# Mutational analysis of a nanobody against TusB

The site considered on sulfurtransferase complex subunit TusB, from Actinomycetota, combines nonpolar helical surface, acidic side chains and a strand with backbone groups available for hydrogen bonding. A binder has to cover the nonpolar part without leaving polar groups buried and unpaired. All structures and binding changes described here come from computation, not from measurement.

Target: MATVCLSALPSGDTMRRNRLLNLTRSLASKDNVSLVLYGDGVYNLINGSQAAAEMAEAPVTIYAIAEDIELRGLAGKIVSQAQQVDYGKVVDLVMEADHTITGL

Starting nanobody (VHH): EVQLVESGGGLVQPGGSLRLSCTTSTSSYSTLYTGWYRQAPGKQRELVASIWYGDVKKYADSMKGRFTISRDNARNTVFLEMNNLTTEDTAVYYCNAILENADFIVRLYWGQGTQVTVSS

Here is the predicted structure of the unmutated complex.
Amino acid sequence: MATVCLSALPSGDTMRRNRLLNLTRSLASKDNVSLVLYGDGVYNLINGSQAAAEMAEAPVTIYAIAEDIELRGLAGKIVSQAQQVDYGKVVDLVMEADHTITGL
Amino acid sequence: EVQLVESGGGLVQPGGSLRLSCTTSTSSYSTLYTGWYRQAPGKQRELVASIWYGDVKKYADSMKGRFTISRDNARNTVFLEMNNLTTEDTAVYYCNAILENADFIVRLYWGQGTQVTVSS
Repeated sequence: MATVCLSALPSGDTMRRNRLLNLTRSLASKDNVSLVLYGDGVYNLINGSQAAAEMAEAPVTIYAIAEDIELRGLAGKIVSQAQQVDYGKVVDLVMEADHTITGL
Repeated sequence: EVQLVESGGGLVQPGGSLRLSCTTSTSSYSTLYTGWYRQAPGKQRELVASIWYGDVKKYADSMKGRFTISRDNARNTVFLEMNNLTTEDTAVYYCNAILENADFIVRLYWGQGTQVTVSS
């Protein structure tokens, strides 16, 4: 089964990040899990940050929205473990997934 | 049941303009994404314009400067304004949307399409 998690959680919210990562680990034990970070959620992927190190260890495929990265001036600053994609990829992921959740 | 309804299509002469509307049947869902696509006979469906959370807009390169996407939250409607139309813009135009319900479940919905015909 395939599950897509969409998240715009702020990078400074360590408790919500921990909940998201724990959920993704639990889901990944049984499913193919994709995590899509959008909006301000892309700040969790800045190379060299603690948030990015935690995200990189999650057993999931990580996507980051290129448009949100560009608008925030983060070009070239995002960890290589995150695939930078446009919103068209999000549409494809949601269309193909068995479950899609947000609000984490 | 949630539905997306396109309207505003029709016949227009080259150089003309049309405004397409994509209306969501309920206001109880949050919209994360609305995209406008088109499909000409024998061709693959292609993205024309999209509007994402935070009013982030994207246009296919061939439509930049001619097409404008906008949102009216009070009417649960996303518009596509199409200017300087040519016969190459003739297609069925579809909207889709990624909607979130109150339980944070997200689904993709497609409209049924509206025909745009550009002809002398």

Residues are numbered sequentially along each chain, not by an antibody scheme. Mutations are always in the binder, and each step is compared with the current lead, initially the starting nanobody.

## 1. Ile98Leu and Ile105Tyr

In CDR3, Ile98 packs against target Val91, while Ile105 only grazes target Thr100. Together, the mutations are predicted to favor binding and are carried forward.

The pose shifts, with Leu98 covering target Val90 and Val91 and Tyr105 lying against target Thr102 and Gly103. Broader packing at both sites may explain the gain.

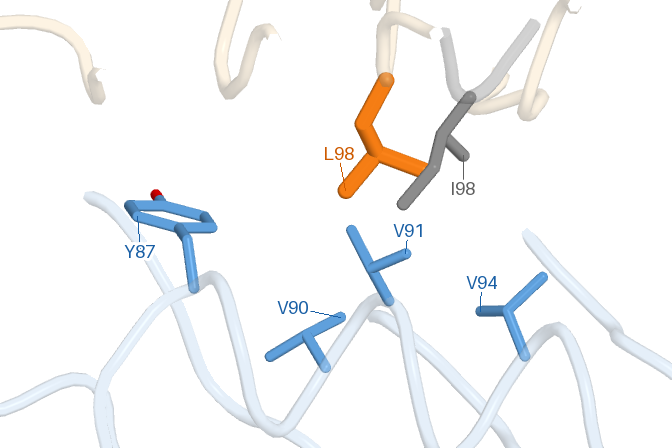
Ile98Leu beside target Tyr87, Val90, Val91 and Val94, with the old side chain gray, the new one orange and target residues blue. Throughout, dashed lines are the polar contacts of just the one model drawn; a bond that most other predictions lack is treated as absent in the text.

## 2. Leu32Ile and Phe104Gly

Leu32 in CDR1 touches target Tyr38 and Tyr87, and Phe104 in CDR3 forms a backbone hydrogen bond with target Gly103. The likely result is worse binding, so the lead stays.

Gly104 keeps the bond, which needs no side chain. Ile32 retains only Tyr87, and binder Glu100 loses its hydrogen bond to Tyr38, suggesting that poorer contact with this ring is the cost.

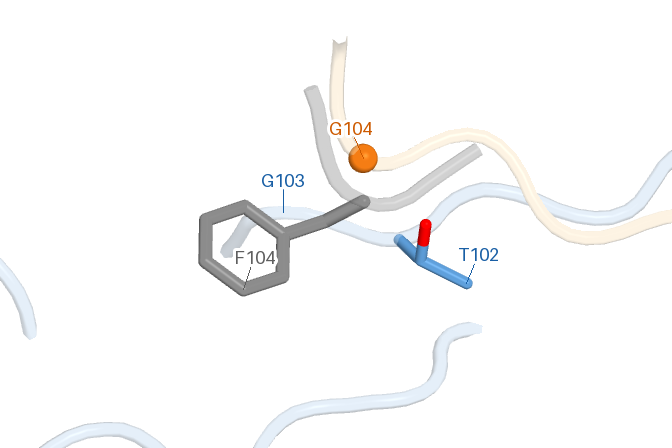
Phe104Gly near target Thr102 and Gly103, with the old binder laid onto the new pose.

## 3. Leu32Ile and Tyr105Arg

Leu32 contacts the two target tyrosines, and Tyr105 rests on target Thr102 and Gly103. With these mutations, affinity will probably decrease sharply, and the lead is retained.

No reliable pose emerges. Since Leu32Ile is compatible with a pose in step 2, exchanging a flat ring for a flexible cation is the likelier cause.

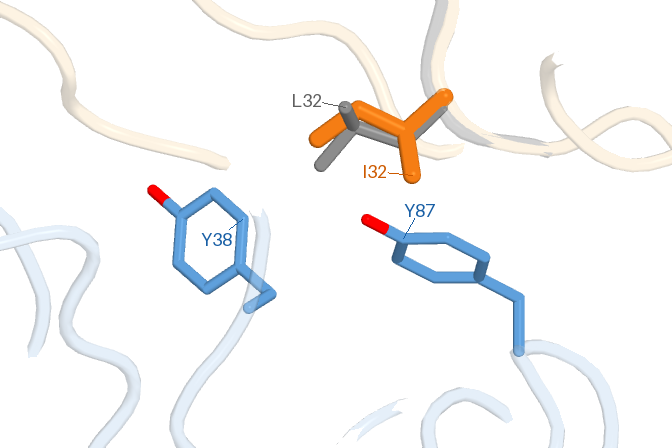
Leu32Ile near target Tyr38 and Tyr87, laid onto the earlier pose.

## 4. Tyr33Ala and Phe104Gly

Tyr33 in CDR1 packs against target Tyr87, Gly88 and Val91, while Phe104 bonds to the target backbone. The model indicates greatly improved binding, and this variant becomes the current lead.

Ala33 still touches Tyr87, and Gly104 makes only light contacts. In the shifted pose, binder Ser50 reaches Tyr87 and binder Trp52 gains target Ile65 and Asp68. Removing bulk may let Tyr87 settle into the binder, although neither mutation is tested alone.

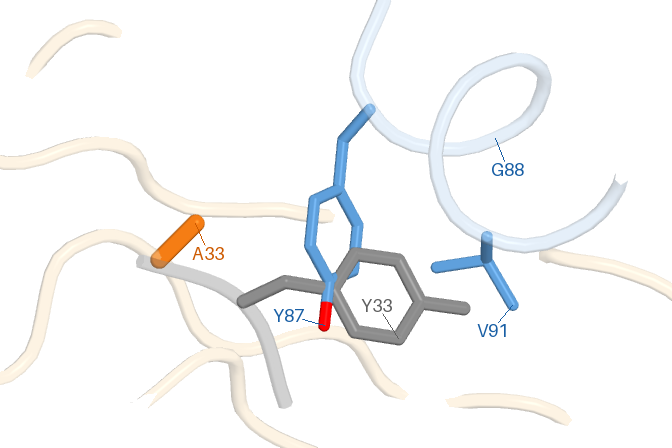
Tyr33Ala beside target Tyr87, Gly88 and Val91.

## 5. Leu32Asn and Leu98Val

Leu32 now packs against target Tyr38, and Leu98 against target Tyr87. The variant is predicted to be strongly affinity-lowering and is set aside.

Its placement is uncertain. A polar amide and a shorter side chain plausibly give the two rings less nonpolar cover.

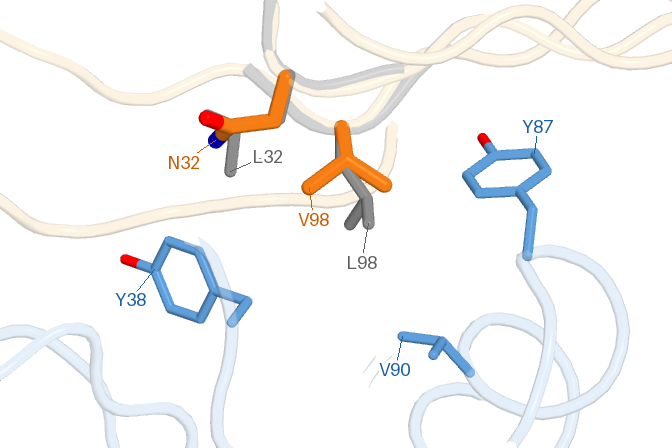
Leu32Asn and Leu98Val near target Tyr38, Tyr87 and Val90, laid onto the earlier pose.

## 6. Val106His and Leu108Trp

In CDR3, Val106 packs against target Thr102 and hydrogen-bonds to it through the backbone. Leu108 covers target Val91, Val94 and Met95. The computed verdict is strongly destabilizing for binding, leaving the lead unchanged.

The complex has no dependable pose. Rigid rings may not fit where compact aliphatic groups meet the target's strand and helix.

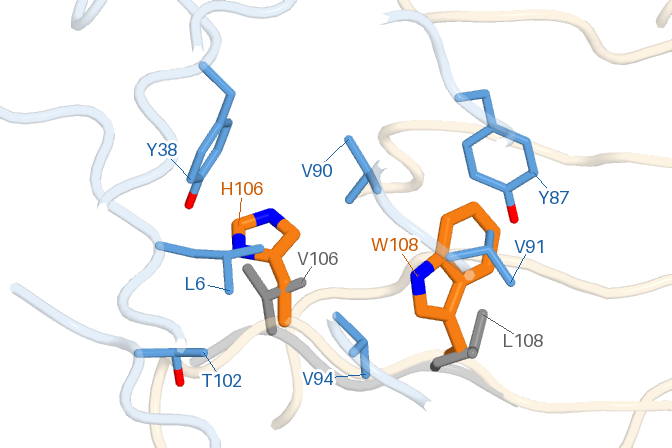
Val106His and Leu108Trp near target Leu6, Tyr87, Val91, Val94 and Thr102, laid onto the earlier pose.

## 7. Tyr53Phe and Lys58Arg

In CDR2, Tyr53 brushes target Leu71, and Lys58 lies against target Glu67. The pair has a roughly neutral predicted influence on binding and is not adopted.

Arg58 forms a salt bridge with Glu67 and touches target Asp86, while Phe53 has no stable partner. Losses elsewhere, including binder Leu32's contact with target Tyr38, may offset the charge pairing.

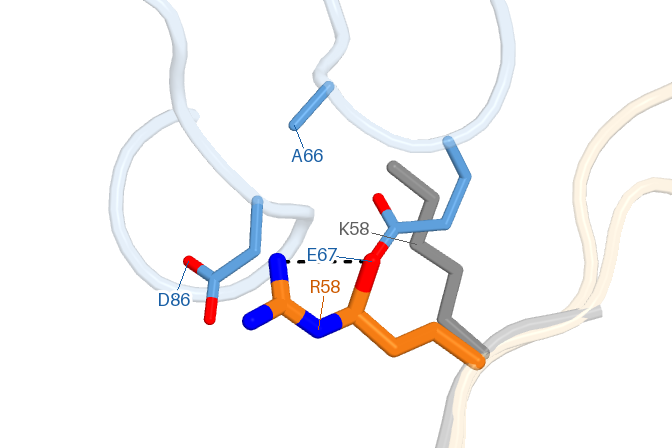
Lys58Arg near target Ala66, Glu67 and Asp86, with the old binder laid onto the new pose.

## 8. Gly35Val and Gly54Trp

Gly35 in CDR1 lightly touches target Tyr87, as Gly54 in CDR2 does target Leu71. Much worse binding is likely, and the lead stands.

No pose can be assigned with confidence. Valine may take space that Tyr87 needs, or tryptophan may crowd the helix carrying Leu71.

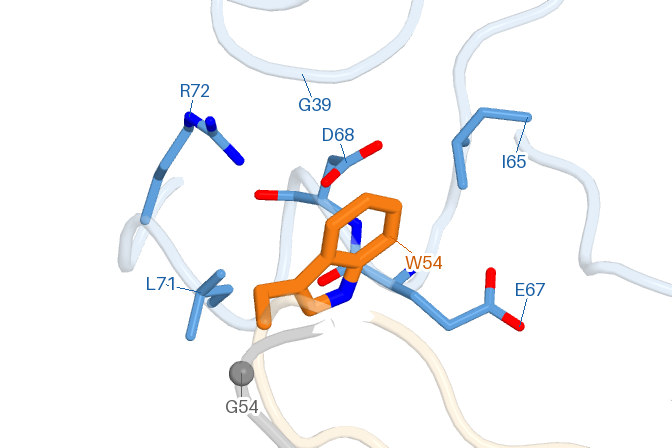
Gly54Trp near target Glu67, Asp68, Leu71 and Arg72, laid onto the earlier pose.

## 9. Tyr53Trp and Tyr105Trp

Tyr53 skims target Leu71, and Tyr105 packs against target Thr102 and Gly103. Affinity will probably stay about the same, so the lead is kept.

The pose shifts, placing Trp105 on target His99 and Ile101, while Trp53 finds no lasting contact. Position 105 appears to accept another aromatic ring along the strand.

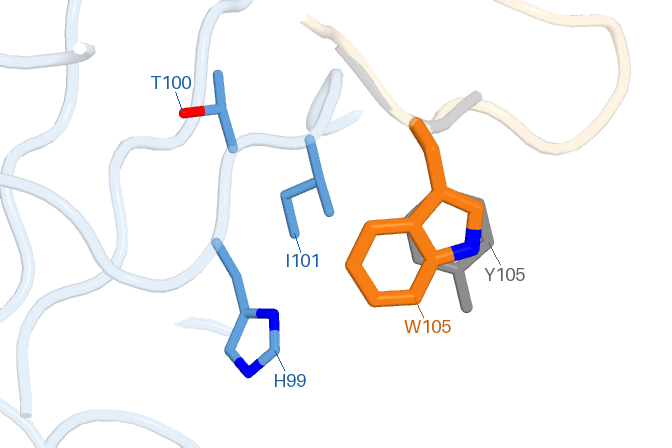
Tyr105Trp near target His99, Thr100 and Ile101, with the old binder laid onto the new pose.

## 10. Ala33Gly and Leu98Arg

Ala33 and Leu98 both pack against target Tyr87. Modelling indicates severely impaired binding, and both mutations are dropped.

The binder takes a different pose, in which Gly33 has no consistent contact and Arg98 only grazes target Val94 and Met95. Losing two nonpolar supports for Tyr87 is a likely reason.

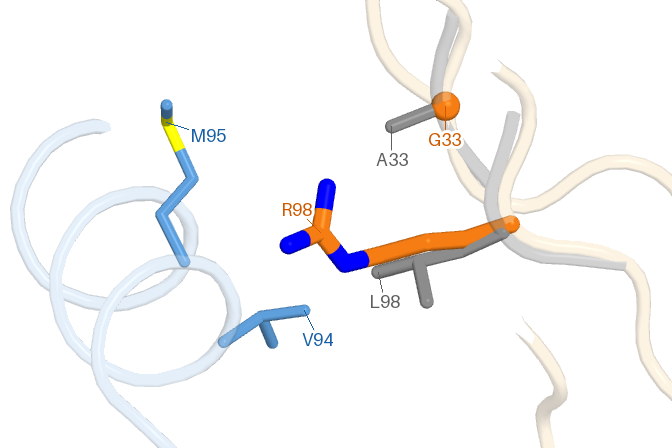
Ala33Gly and Leu98Arg with target Val94 and Met95, and the old binder laid onto the new pose.

## 11. Val56Tyr and Ala97Trp

Val56 in CDR2 contacts target Glu67 and Leu71, while Ala97 in CDR3 hardly touches target Tyr87. This variant is expected to be strongly affinity-lowering and is not retained.

Tyr56 keeps only Glu67, Trp97 has no stable target contact, and binder Leu98 loses Tyr87. The added bulk seems to disturb existing packing without replacing it.

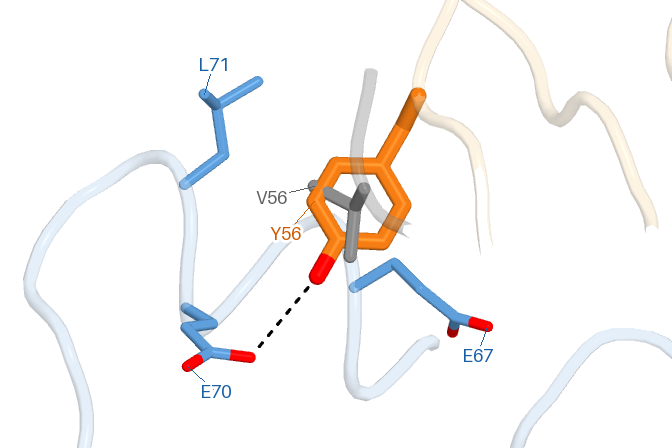
Val56Tyr beside target Glu67, Glu70 and Leu71.

## 12. Tyr53Gln and Lys58Tyr

Tyr53 sits at the edge of target Leu71, and Lys58 packs against target Glu67. The computed verdict is roughly neutral for binding, so the lead remains.

Tyr58 preserves the Glu67 contact, and Gln53 brushes target Tyr38. A positive charge at position 58 thus appears dispensable in this background.

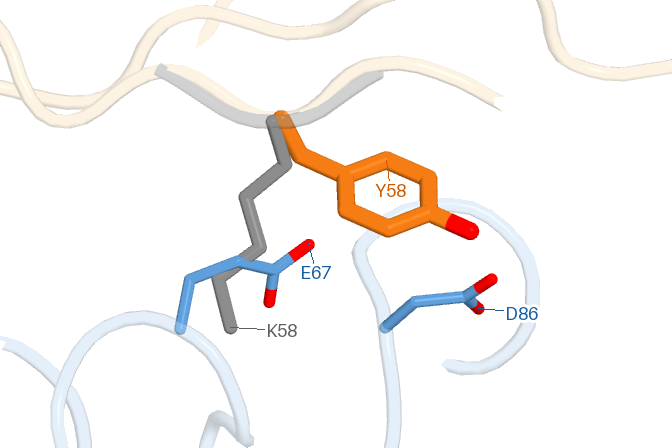
Lys58Tyr near target Glu67 and Asp86, with the old binder laid onto the new pose.

## 13. Tyr53Ile and Leu108Tyr

Tyr53 has slight contact with target Leu71, whereas Leu108 packs against target Val91, Val94 and Met95. The pair is predicted to strongly disfavor binding and is discarded.

The pose is unresolved. Position 53 has accepted varied side chains, so suspicion falls on a ring crowding position 108, as in step 6.

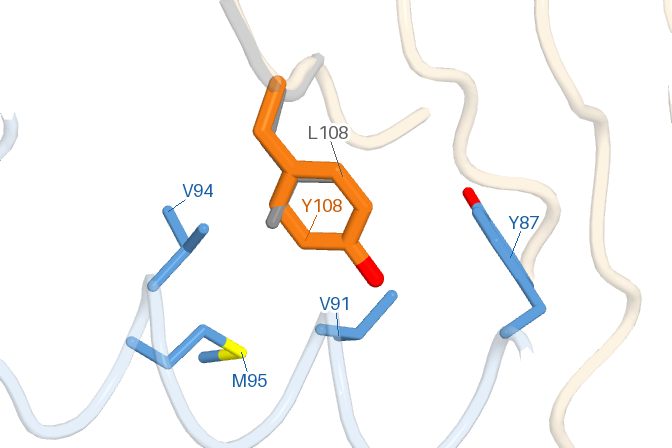
Leu108Tyr near target Tyr87, Val91, Val94 and Met95, laid onto the earlier pose.

## 14. Gly35Thr and Tyr105Asp

Gly35 borders target Tyr87, and Tyr105 covers target Thr102 and Gly103. Binding is likely to be much worse, and the lead holds.

No trustworthy pose results. Either mutation could be responsible, since a branched side chain at 35 and a charge at 105 each echo an earlier loss.

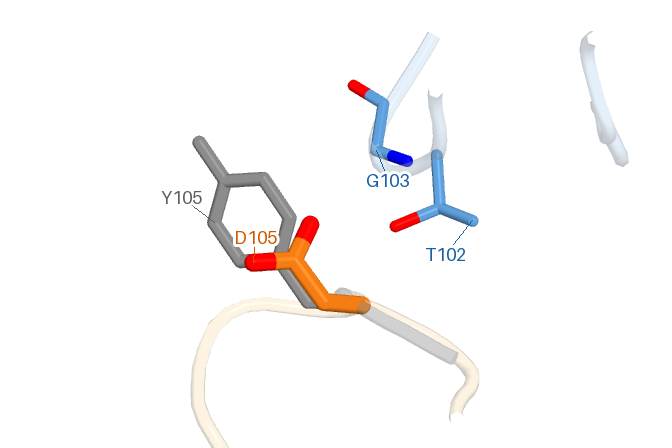
Tyr105Asp near target Thr102 and Gly103, laid onto the earlier pose.

## 15. Leu32Ile and Gly54Asp

Leu32 packs against target Tyr38, and Gly54 just reaches target Leu71. Affinity will probably increase, and the variant becomes the current lead.

In the shifted pose, Ile32 keeps Tyr38, binder Trp52 and Tyr53 join it there, and binder Lys58 forms a salt bridge with target Glu67. These gains may outweigh the like charges of Asp54 and nearby target Asp68, a contact that does not itself explain the improvement. Given steps 2 and 3, Ile32 is not a general advantage.

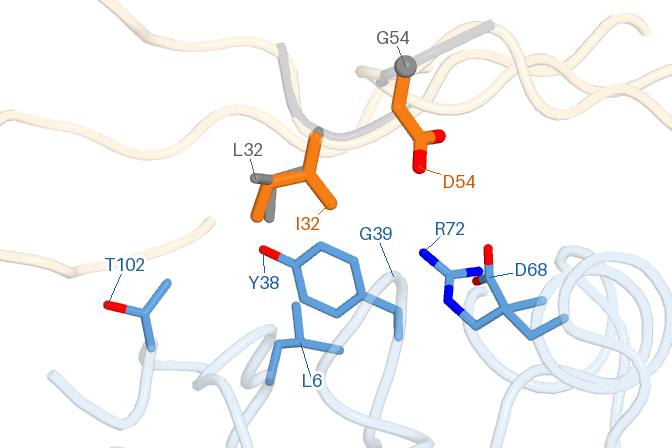
Leu32Ile and Gly54Asp near target Tyr38, Gly39, Asp68 and Arg72, with the old binder laid onto the new pose.

## 16. Ser50Ala and Tyr53Phe

In CDR2, Ser50 packs against target Tyr87, and Tyr53 against target Tyr38. Modelled binding is essentially unaltered, and the lead is kept.

Ala50 and Phe53 preserve both contacts, suggesting that neither hydroxyl contributes much.

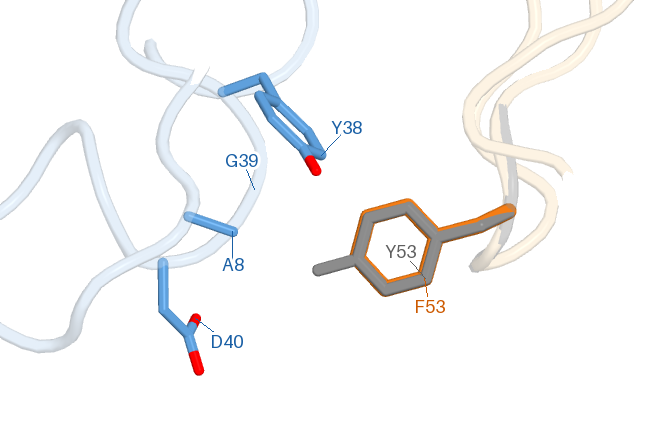
Tyr53Phe beside target Ala8, Tyr38, Gly39 and Asp40.

## What the target wants from a binder

The best design is the lead from step 15, carrying Leu32Ile, Tyr33Ala, Gly54Asp, Ile98Leu, Phe104Gly and Ile105Tyr. It has a confidently modelled interface and is predicted to bind far better than the start.

Final sequence: EVQLVESGGGLVQPGGSLRLSCTTSTSSYSTIATGWYRQAPGKQRELVASIWYDDVKKYADSMKGRFTISRDNARNTVFLEMNNLTTEDTAVYYCNALLENADGYVRLYWGQGTQVTVSS

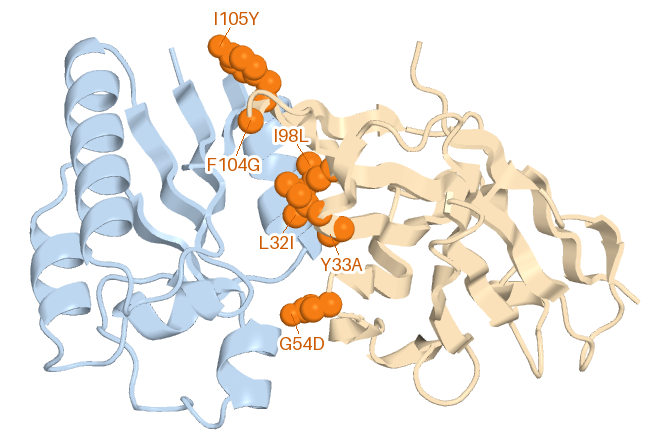
The final complex, with the target pale blue, the binder pale orange and side chains that differ from the start as orange spheres.

The predictions favor room and nonpolar cover for target Tyr87. The binder supplies these with small residues at 33, 35 and 50, packing from Leu47, Trp52 and Leu98, and a hydrogen bond from Asn96. Target Tyr38 is covered by an aliphatic residue at 32 and rings at 52 and 53.

Along the target strand, the favored arrangement has backbone hydrogen bonds from binder Gly104 and Val106 to Thr102 and Thr100, respectively, and an aromatic residue at 105. Leucine at 108 suits target Val91 and Met95. Binder Lys58 pairs with target Glu67 and Asp86, although position 58, like 53, tolerated substitution in the earlier lead.

With the caveat that all mutations come in pairs, the predictions argue against branched residues at 35, charges at 98 or 105, asparagine at 32, and rings at 54, 56, 97, 106 or 108.